Reshaping an antibody against a carrier domain

The target, a carrier domain-containing protein from Hyphomonadaceae: MSAREDRLSDIRMIVAHAIGLTPADMADEVDLLTTFTADWREIGTAITRIEEKYRVSIPMDEVGKNPTILSIYRATTHHANWPE

The starting antibody Fv: VH: DVQLQESGPSLVKPSQTLSLTCSVTGDSVTKAGWSWIRKFPGNRLEYMGYVLSPELIYYNPSLKSRISITRDTSKNQYYLDLNSVTTEDTATYYCANFKRDYWGQGTLVTVSA VL: DIVLTQSPATLSVTPGNSVSLSCRASQSVDEFLHWYQQKSHESPRLLIKYATERHSGIPSRFSGSGSGTDFTLSINSVETEDFGMYFCQQRGDSPLTFGGGTKLEIK

Co-folded model of the target and the binder:
């Protein structure tokens, strides 16, 4: 399995921790705000931790109005210049 | 604040269905995830399952053929149904919030002929 | 299933002394390990979340350390209110599992 899966797994762990959950609780395509009861402060914490880990800057508007683990992963991929 | 209270029978006969209710106050049952956990004699804890949304329900594989967790939004309650119980299902049953540290007081259910 | 092995099963301590409780996972759970306290006739209470983070309102004499497979709960200067059961719980992989518990009792 791939570097993409490892990176997605790392993003899932960071997001889960920031919103008060764990990776076993998560589904990557599900709205974090509604189904997982995250708020924008928690999402911001996740983004800050991702920015620190990968040394990138991720504008909050790029995670979308309905943030998911996948939308955060895509925004991270874009700003880190990771292969899709 | 958020409070949870379990209710249901304290005695169930083998082969019957154990049905418990968790009544939630201080939060909406639709806004969060809700769990069932049980504690056996001898202090062994088992995470039975949880519901996050109508489409996201998790059951412990050891119970998957017997367990059902459902919600009633109009009553602000969620439920445990455990089918075909045996004496091995004797335990204290807790309802709990999936994300936050809110637990009911627990209810002892004895399965005995 | 990920098995959490807690040791010792029982720990006798004189109040004022410090103790460490062990939890070992059969495979890595990263930081997704929580510690709960349960006193007689009470529901569990979260002490430490994510291996090292004290839950709101938990006294500073409680601390957690470790990651991956080896985790420790430390209680500095045990108080009489600390006696009871301590459980670790992993949430790194399904099914979510608990350790067998450590009973902390007065010496």
């Amino acid at each position: 399995m791939s570097a993409r899966e490892d990176r997605l797994s790392d993003i899932r762990m960071i997001v889960a921790h920031a919103i008060g959950l764990t990776p076993a609780d998560m589904a990557d395509e599900v709205d974090l705000l509604t189904t997982f009861t995250a708020d924008w402060r928690e999402i911001g914490t996740a983004i800050t931790r991702i920015e620190e880990k990968y040394r990138v800057s991720i504008p909050m508007d790029e995670v979308g109005k309905n943030p998911t683990i996948l939308s955060i992963y895509r925004a991270t991929t874009h700003h880190a210049n990771w292969p899709e | 604040d958020v409070q949870l209270q379990e209710s249901g029978p304290s005695l169930v006969k083998p082969s019957q269905t154990l049905s418990l209710t968790c009544s939630v106050t201080g939060d909406s049952v639709t806004k969060a995830g809700w769990s069932w956990i049980r504690k056996f004699p001898g202090n062994r804890l088992e995470y039975m399952g949880y519901v996050l949304s109508p489409e996201l329900i998790y059951y412990n594989p050891s119970l998957k053929s017997r367990i059902s967790i459902t919600r009633d939004t109009s009553k602000n309650q969620y439920y445990l149904d455990l089918n075909s119980v045996t004496t091995e299902d004797t335990a204290t049953y807790y309802c709990a919030n999936f994300k936050r540290d809110y637990w009911g007081q627990g209810t002892l259910v004895t399965v005995s002929a | 299933d990920i098995v959490l092995t807690q040791s010792p099963a029982t720990l006798s301590v004189t109040p004022g002394n410090s103790v460490s409780l062990s939890c070992r996972a059969s495979q890595s759970v990263d930081e997704f390990l929580h510690w709960y306290q349960q006193k007689s006739h009470e529901s569990p209470r979260l002490l430490i979340k994510y291996a090292t983070e004290r839950h709101s309102g938990i006294p500073s004499r409680f601390s957690g350390s470790g990651s991956g497979t080896d985790f420790t709960l430390s209680i500095n200067s045990v108080e009489t209110e600390d006696f009871g059961m301590y459980f670790c719980q992993q949430r790194g992989d399904s099914p979510l599992t608990f350790g067998g518990g450590t009973k902390l009792e007065i010496k």

The site spans helical residues, including Met13, His17, Pro23, Asp25, Phe36 and Glu42, and loop residues such as Gly20, Leu21, Thr22 and Thr37. Antibody residues are always marked heavy or light, and unmarked ones are the target's. Numbering is sequential along each chain. Every structure and binding effect here is a computer prediction, not a measurement. Each mutant is built on, and compared with, the best design so far: the incumbent.

1. Q: What happens with proline in place of heavy Ala32, a CDR-H1 residue that grazes Thr37? A: The mutant outperforms the start in silico and becomes the incumbent. Proline packs against Thr37, so its ring probably fills space that alanine leaves open, and it may also stiffen the loop.

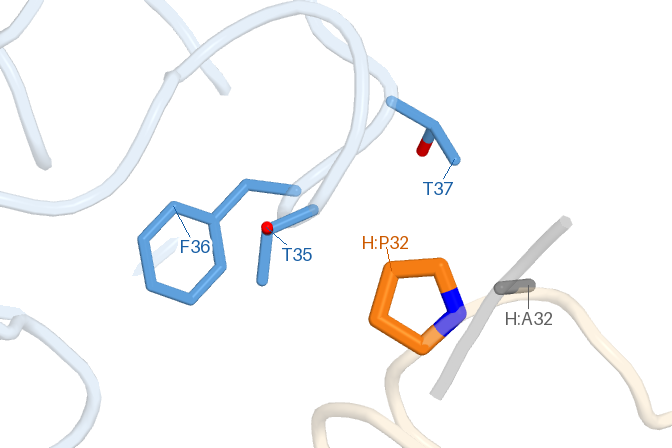
Proline in place of heavy Ala32 near Thr35, Phe36 and Thr37, with the old side chain gray, the new one orange and target residues blue. Each close-up shows one of several predicted models, with close polar atoms joined by dashes; the discussion ignores those that don't recur across predictions.

2. Q: Heavy Leu52, in CDR-H2, rests against Asp25 and Phe36. How does isoleucine do in its place? A: Predicted binding is essentially unchanged, and leucine stays. Isoleucine keeps Phe36 but loses Asp25, suggesting that a hydrocarbon's contact with that acid is worth little.

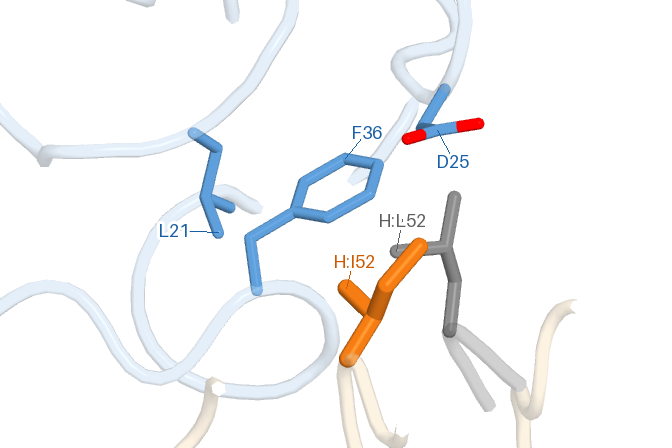
Isoleucine in place of heavy Leu52, with Leu21, Asp25 and Phe36.

3. Q: What about serine in place of light Phe32, the CDR-L1 ring lying against Met13, His17, Thr22 and Pro23? A: The mutant ranks far lower and is dropped. It cannot be placed reliably on the target, so its contacts are unknown. A small polar side chain presumably leaves much of the ring's space empty.

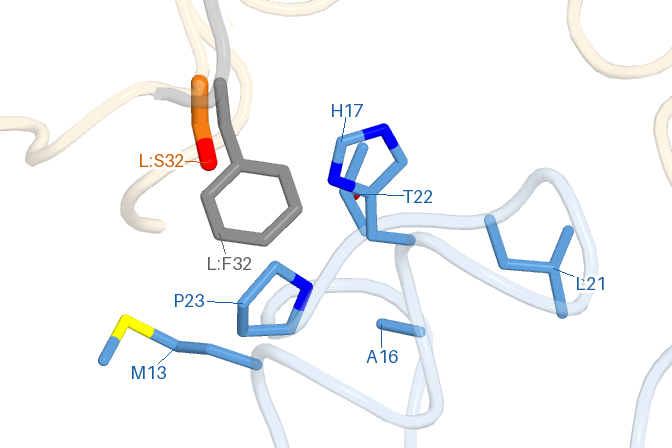
Serine in place of light Phe32, overlaid on the earlier pose, with Met13, His17, Thr22 and Pro23.

4. Q: Light Ser94, in CDR-L3, only brushes Ala24. What does valine do in its place? A: The two designs rank about level, so the incumbent stands. Valine just skims Ala24 and Asp25, apparently burying too little surface to matter.

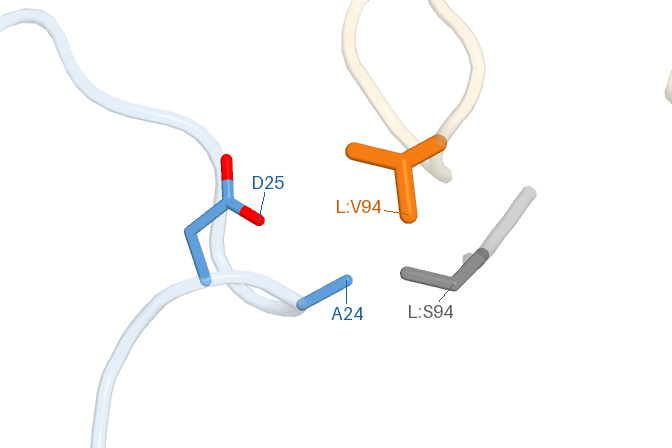
Valine in place of light Ser94, beside Ala24 and Asp25.

5. Q: This mutant has tyrosine in place of heavy Pro32, phenylalanine in place of light Tyr50 (CDR-L2) and serine in place of light Asp93 (CDR-L3). The proline packs against Thr37, light Tyr50 touches His17 and hydrogen-bonds to the Leu21 backbone, and the aspartate grazes Ala24. How does the combination fare? A: Predicted binding is much weaker, and all three are discarded. No trustworthy pose emerges. Phenylalanine lacks tyrosine's hydrogen-bonding hydroxyl, and a large ring could crowd Thr37, but the blame cannot be assigned.

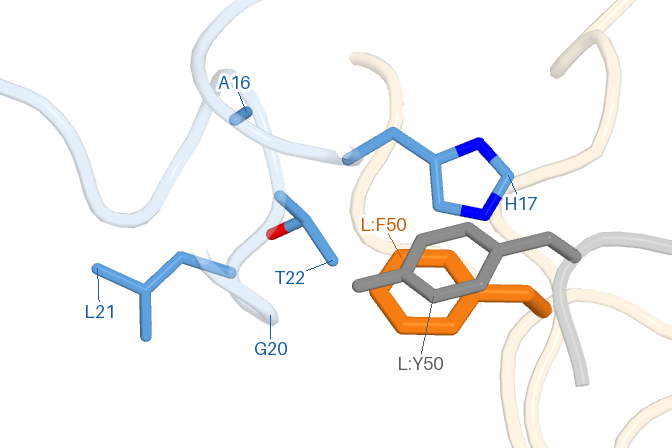
Phenylalanine in place of light Tyr50, with His17, Gly20 and Leu21.

6. Q: Light Gly92, in CDR-L3, makes only glancing contact with Pro23 and Ala24. What follows from phenylalanine in its place? A: The mutation is predicted to stabilize the complex and is kept. The ring reaches Met13, while light Asp30 loses its packing there and light Glu31 settles against His17. An aromatic ring is likely a better partner than an acid for nonpolar methionine.

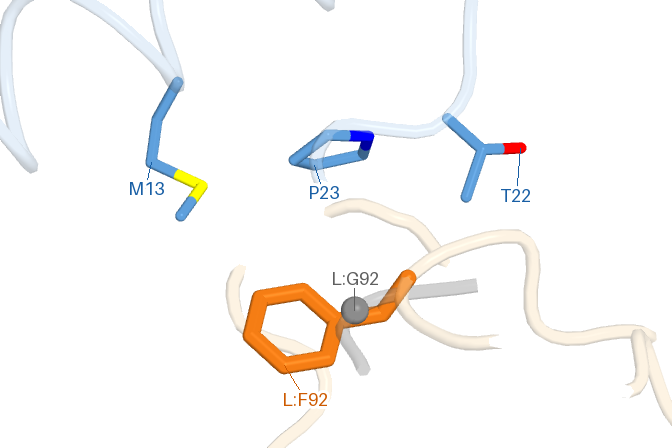
Phenylalanine in place of light Gly92, with Met13, Thr22 and Pro23.

7. Q: Light Tyr50 leans on His17. What is the effect of arginine in its place? A: This mutant underperforms badly in silico, and tyrosine remains. Its position on the target is uncertain. A flexible, charged chain may be a poor substitute for a flat ring beside histidine.

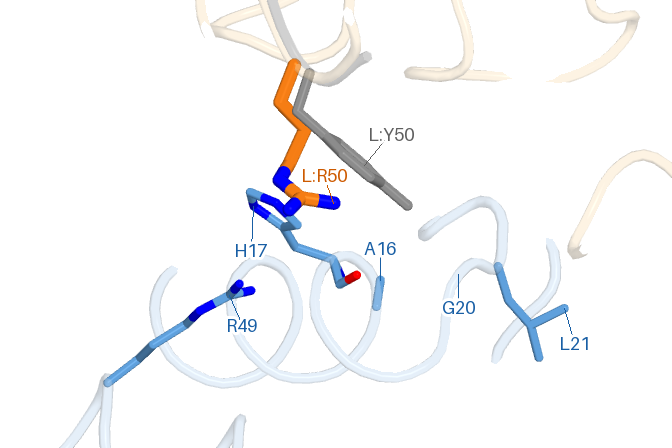
Arginine in place of light Tyr50, overlaid on the earlier pose, with His17, Gly20, Leu21 and Arg49.

8. Q: What comes of tryptophan in place of heavy Pro32, glutamine in place of light Phe32 and tyrosine in place of light Asp93? The proline sits against Thr37, the phenylalanine covers Met13, Ala16, His17 and Pro23, and the aspartate brushes Thr22 and Ala24. A: The set is computed to be highly unfavorable and is rejected. There is no dependable pose to inspect. Given mutant 3, losing light Phe32 could be enough, though the other mutations may contribute.

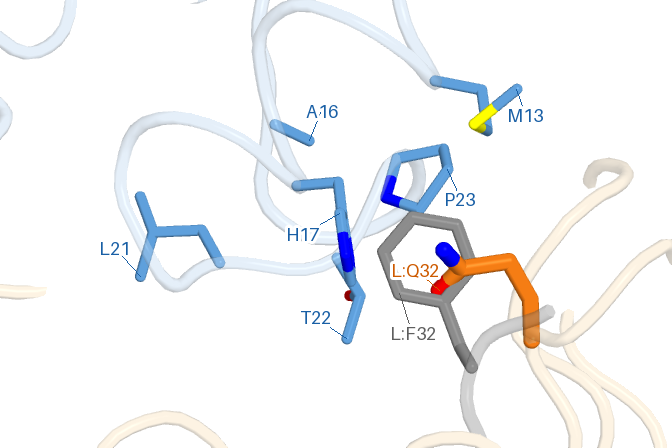
Glutamine in place of light Phe32, with Met13, Ala16, His17 and Pro23.

9. Q: In the incumbent, light Ser94 now hydrogen-bonds to Asp25. How does threonine do in its place? A: It ranks higher and is carried forward. Yet threonine only skims Ala24 and Asp25, much as valine does in mutant 4, and the hydrogen bond is gone. The contacts do not explain this gain.

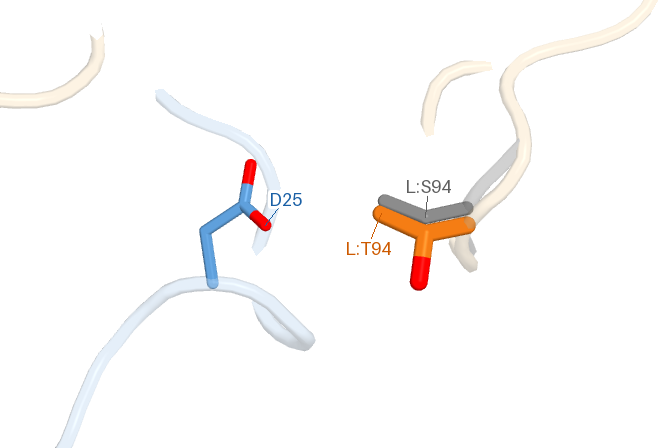
Threonine in place of light Ser94, beside Asp25.

10. Q: Heavy Lys99, in CDR-H3, hydrogen-bonds to the Ile19 backbone, touches Gly20 and forms a salt bridge with Glu42. What does arginine do in its place? A: The ranking hardly moves, and lysine is retained. Arginine keeps the Ile19 and Glu42 interactions, packs against Leu21 and also bonds to the Phe36 backbone. Either long, positive donor seems to serve, with no net reward for extra contacts.

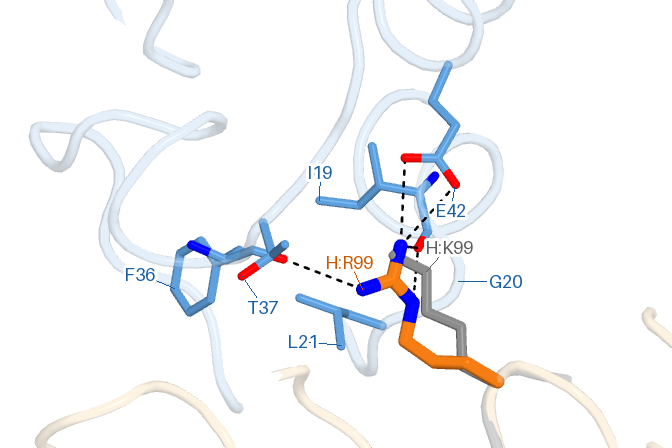
Arginine in place of heavy Lys99, with Ile19, Leu21, Phe36 and Glu42.

11. Q: What about aspartate in place of heavy Pro54 (CDR-H2), asparagine in place of light Asp30 (CDR-L1) and tyrosine in place of light Phe92? The proline grazes Thr35, light Asp30 grazes Met13, and the phenylalanine packs against Met13 and Pro23. A: The mutant ties with the incumbent in silico and is not adopted. Heavy Asp54 finds no lasting partner, while the light-chain replacements touch what their predecessors do. That similarity may explain the tie, although opposing effects could be cancelling.

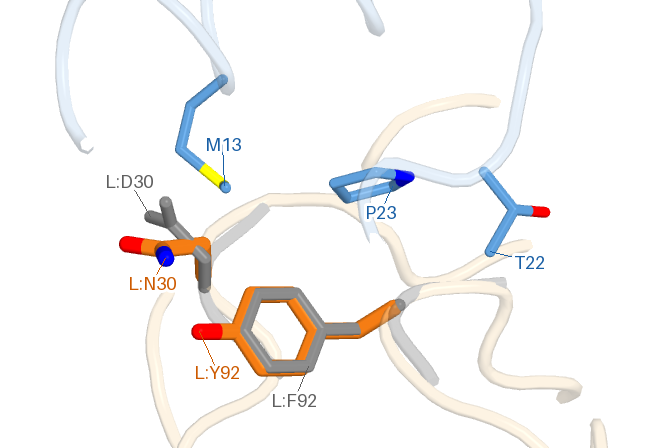
Tyrosine in place of light Phe92 and asparagine in place of light Asp30, with Met13, Thr22 and Pro23.

12. Q: Heavy Tyr50, in CDR-H2, packs against Asp25 and hydrogen-bonds to it. What happens with arginine in its place? A: Predicted binding is weaker, so tyrosine stays. Arginine does form a salt bridge with Asp25 and a hydrogen bond to the Ala24 backbone. However, heavy Lys99 loses its bridge to Glu42, heavy Phe98 leaves Leu21 and light Phe32 leaves Ala16. These shifts may outweigh the gains, especially as light Arg91 already pairs with Asp25 in the starting design.

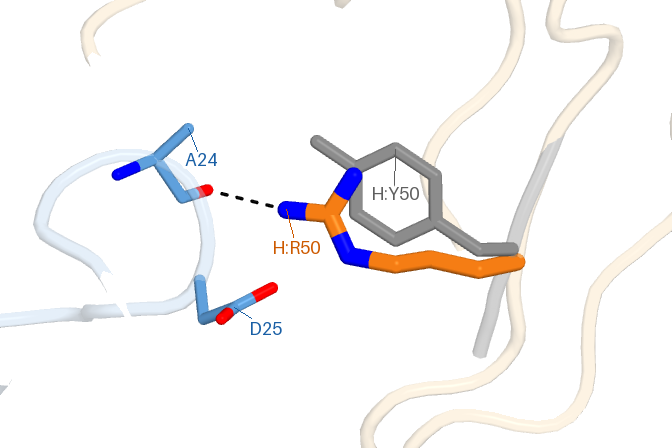
Arginine in place of heavy Tyr50, with Ala24 and Asp25 and the old binder overlaid on the new pose.

13. Q: How does a mutant fare with threonine in place of heavy Leu52, tyrosine in place of light Asp30 and leucine in place of light Phe92? Heavy Leu52 contacts Asp25 and Phe36, the aspartate barely reaches Met13, and the phenylalanine spans Met13 and Pro23. A: It outperforms the incumbent in silico and replaces it. Light Tyr30 packs against Met13, light Leu92 covers Pro23 and heavy Thr52 keeps Phe36. Heavy Pro32 and heavy Leu56 also gain Phe36, while heavy Tyr50 trades Asp25 for the Ala24 backbone. Better coverage of nonpolar surface is a plausible cause, but no single mutation can take the credit.

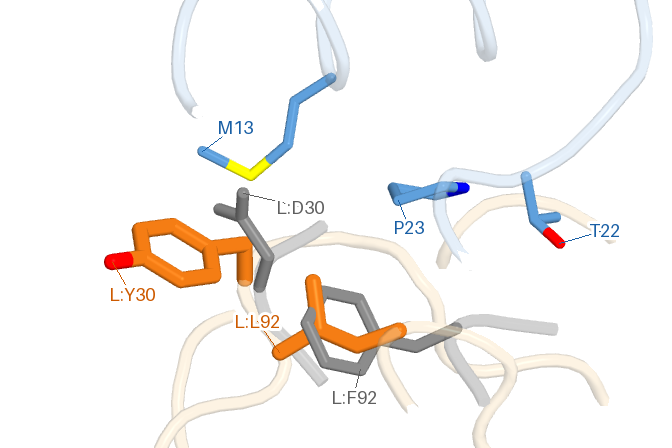
Leucine in place of light Phe92 and tyrosine in place of light Asp30, with Met13, Thr22 and Pro23.

14. Q: Light Phe32 still lies against Met13, His17, Thr22 and Pro23. What does aspartate do in its place? A: It is predicted to destabilize the complex severely and is set aside. No reliable pose is found. As with serine and glutamine, the likely problem is a polar group where a broad nonpolar face fits, here with the added cost of burying a charge.

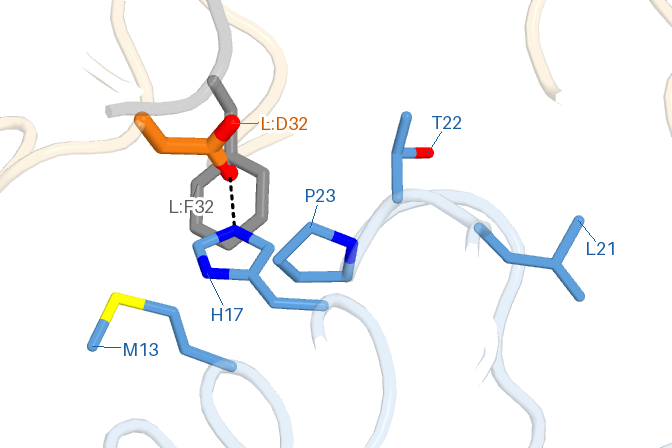
Aspartate in place of light Phe32, with Met13, His17, Thr22 and Pro23.

15. Q: What follows from leucine in place of heavy Lys99, serine in place of light Tyr30 and phenylalanine in place of light Leu92? The lysine bonds to the Ile19 backbone and touches Leu21, the tyrosine rests on Met13, and light Leu92 rests on Pro23. A: The mutant ranks far below the incumbent, which stays. Heavy Leu99 keeps Leu21 but cannot make the Ile19 bond, light Ser30 scarcely reaches Met13, and heavy-chain packing against Thr22, Phe36 and Thr37 is partly lost. Light Phe92 covers Met13 and Pro23 and forms a backbone hydrogen bond with Ala24. Since that residue is favorable in mutant 6, suspicion falls more on the other two.

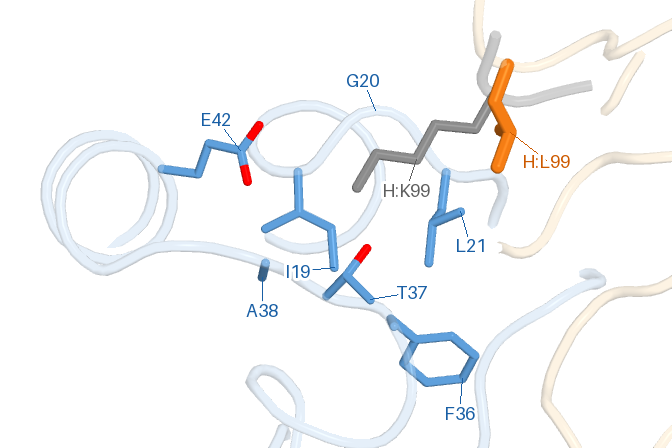
Leucine in place of heavy Lys99, with Ile19, Gly20, Leu21 and Glu42.

16. Q: What about tyrosine alone in place of heavy Lys99, which engages the Ile19 backbone and Leu21? A: Predicted binding is far weaker, and lysine is kept. Tyrosine packs against Leu21 and Asp25 and hydrogen-bonds to the latter, but the Ile19 bond disappears. Heavy Pro32 also loses Thr37, heavy Tyr50 loses Ala24 and heavy Leu56 loses Phe36. Taken with the arginine and leucine mutants, this suggests that a positive donor reaching Ile19 helps seat the heavy chain.

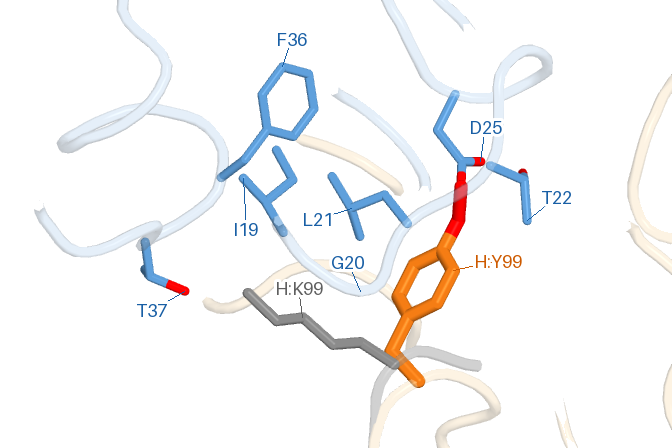
Tyrosine in place of heavy Lys99, with Ile19, Leu21, Asp25 and Phe36.

The overall best is mutant 13, which ranks far higher than the start and has a confidently predicted interface. Its mutations are heavy Pro32, heavy Thr52, light Tyr30, light Leu92 and light Thr94.

Its sequence: VH: DVQLQESGPSLVKPSQTLSLTCSVTGDSVTKPGWSWIRKFPGNRLEYMGYVTSPELIYYNPSLKSRISITRDTSKNQYYLDLNSVTTEDTATYYCANFKRDYWGQGTLVTVSA VL: DIVLTQSPATLSVTPGNSVSLSCRASQSVYEFLHWYQQKSHESPRLLIKYATERHSGIPSRFSGSGSGTDFTLSINSVETEDFGMYFCQQRLDTPLTFGGGTKLEIK

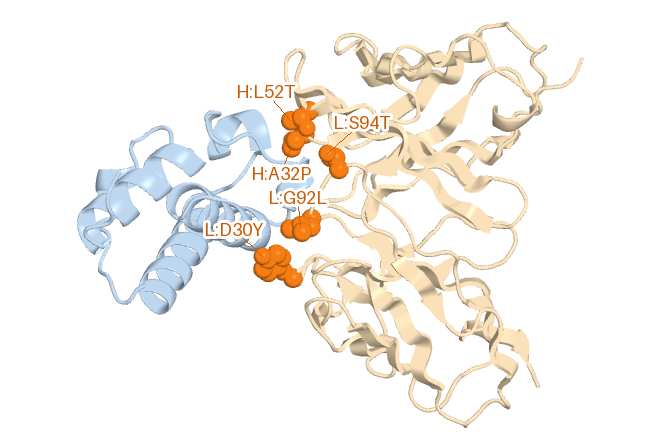
The final complex, with the target pale blue, the binder pale orange and side chains that differ from the start as orange spheres.

So what does this target want? The predictions favor nonpolar cover over Met13 and Pro23, centered on light Phe32 and flanked by light Tyr30 and a sizeable hydrophobic residue at light 92. They favor tyrosine at light 50, against His17 and bonded to the Gly20 and Leu21 backbone, and lysine or arginine at heavy 99, reaching the Ile19 backbone. Compact heavy Pro32 suits Phe36 and Thr37, while heavy 52 appears more tolerant. Threonine is preferred at light 94, for unclear reasons. Light Glu31 and light Glu53 bond to His17, and light Arg91 holds Thr22 and Asp25, though none of these is tested by mutation.

The predictions disfavor polar replacements for light Phe32, arginine for either chain's Tyr50, and uncharged residues at heavy 99. Large aromatics at heavy 32 are suspect, but appear only alongside other mutations. A new salt bridge or hydrogen bond to Asp25 brings no predicted benefit here when it displaces contacts elsewhere.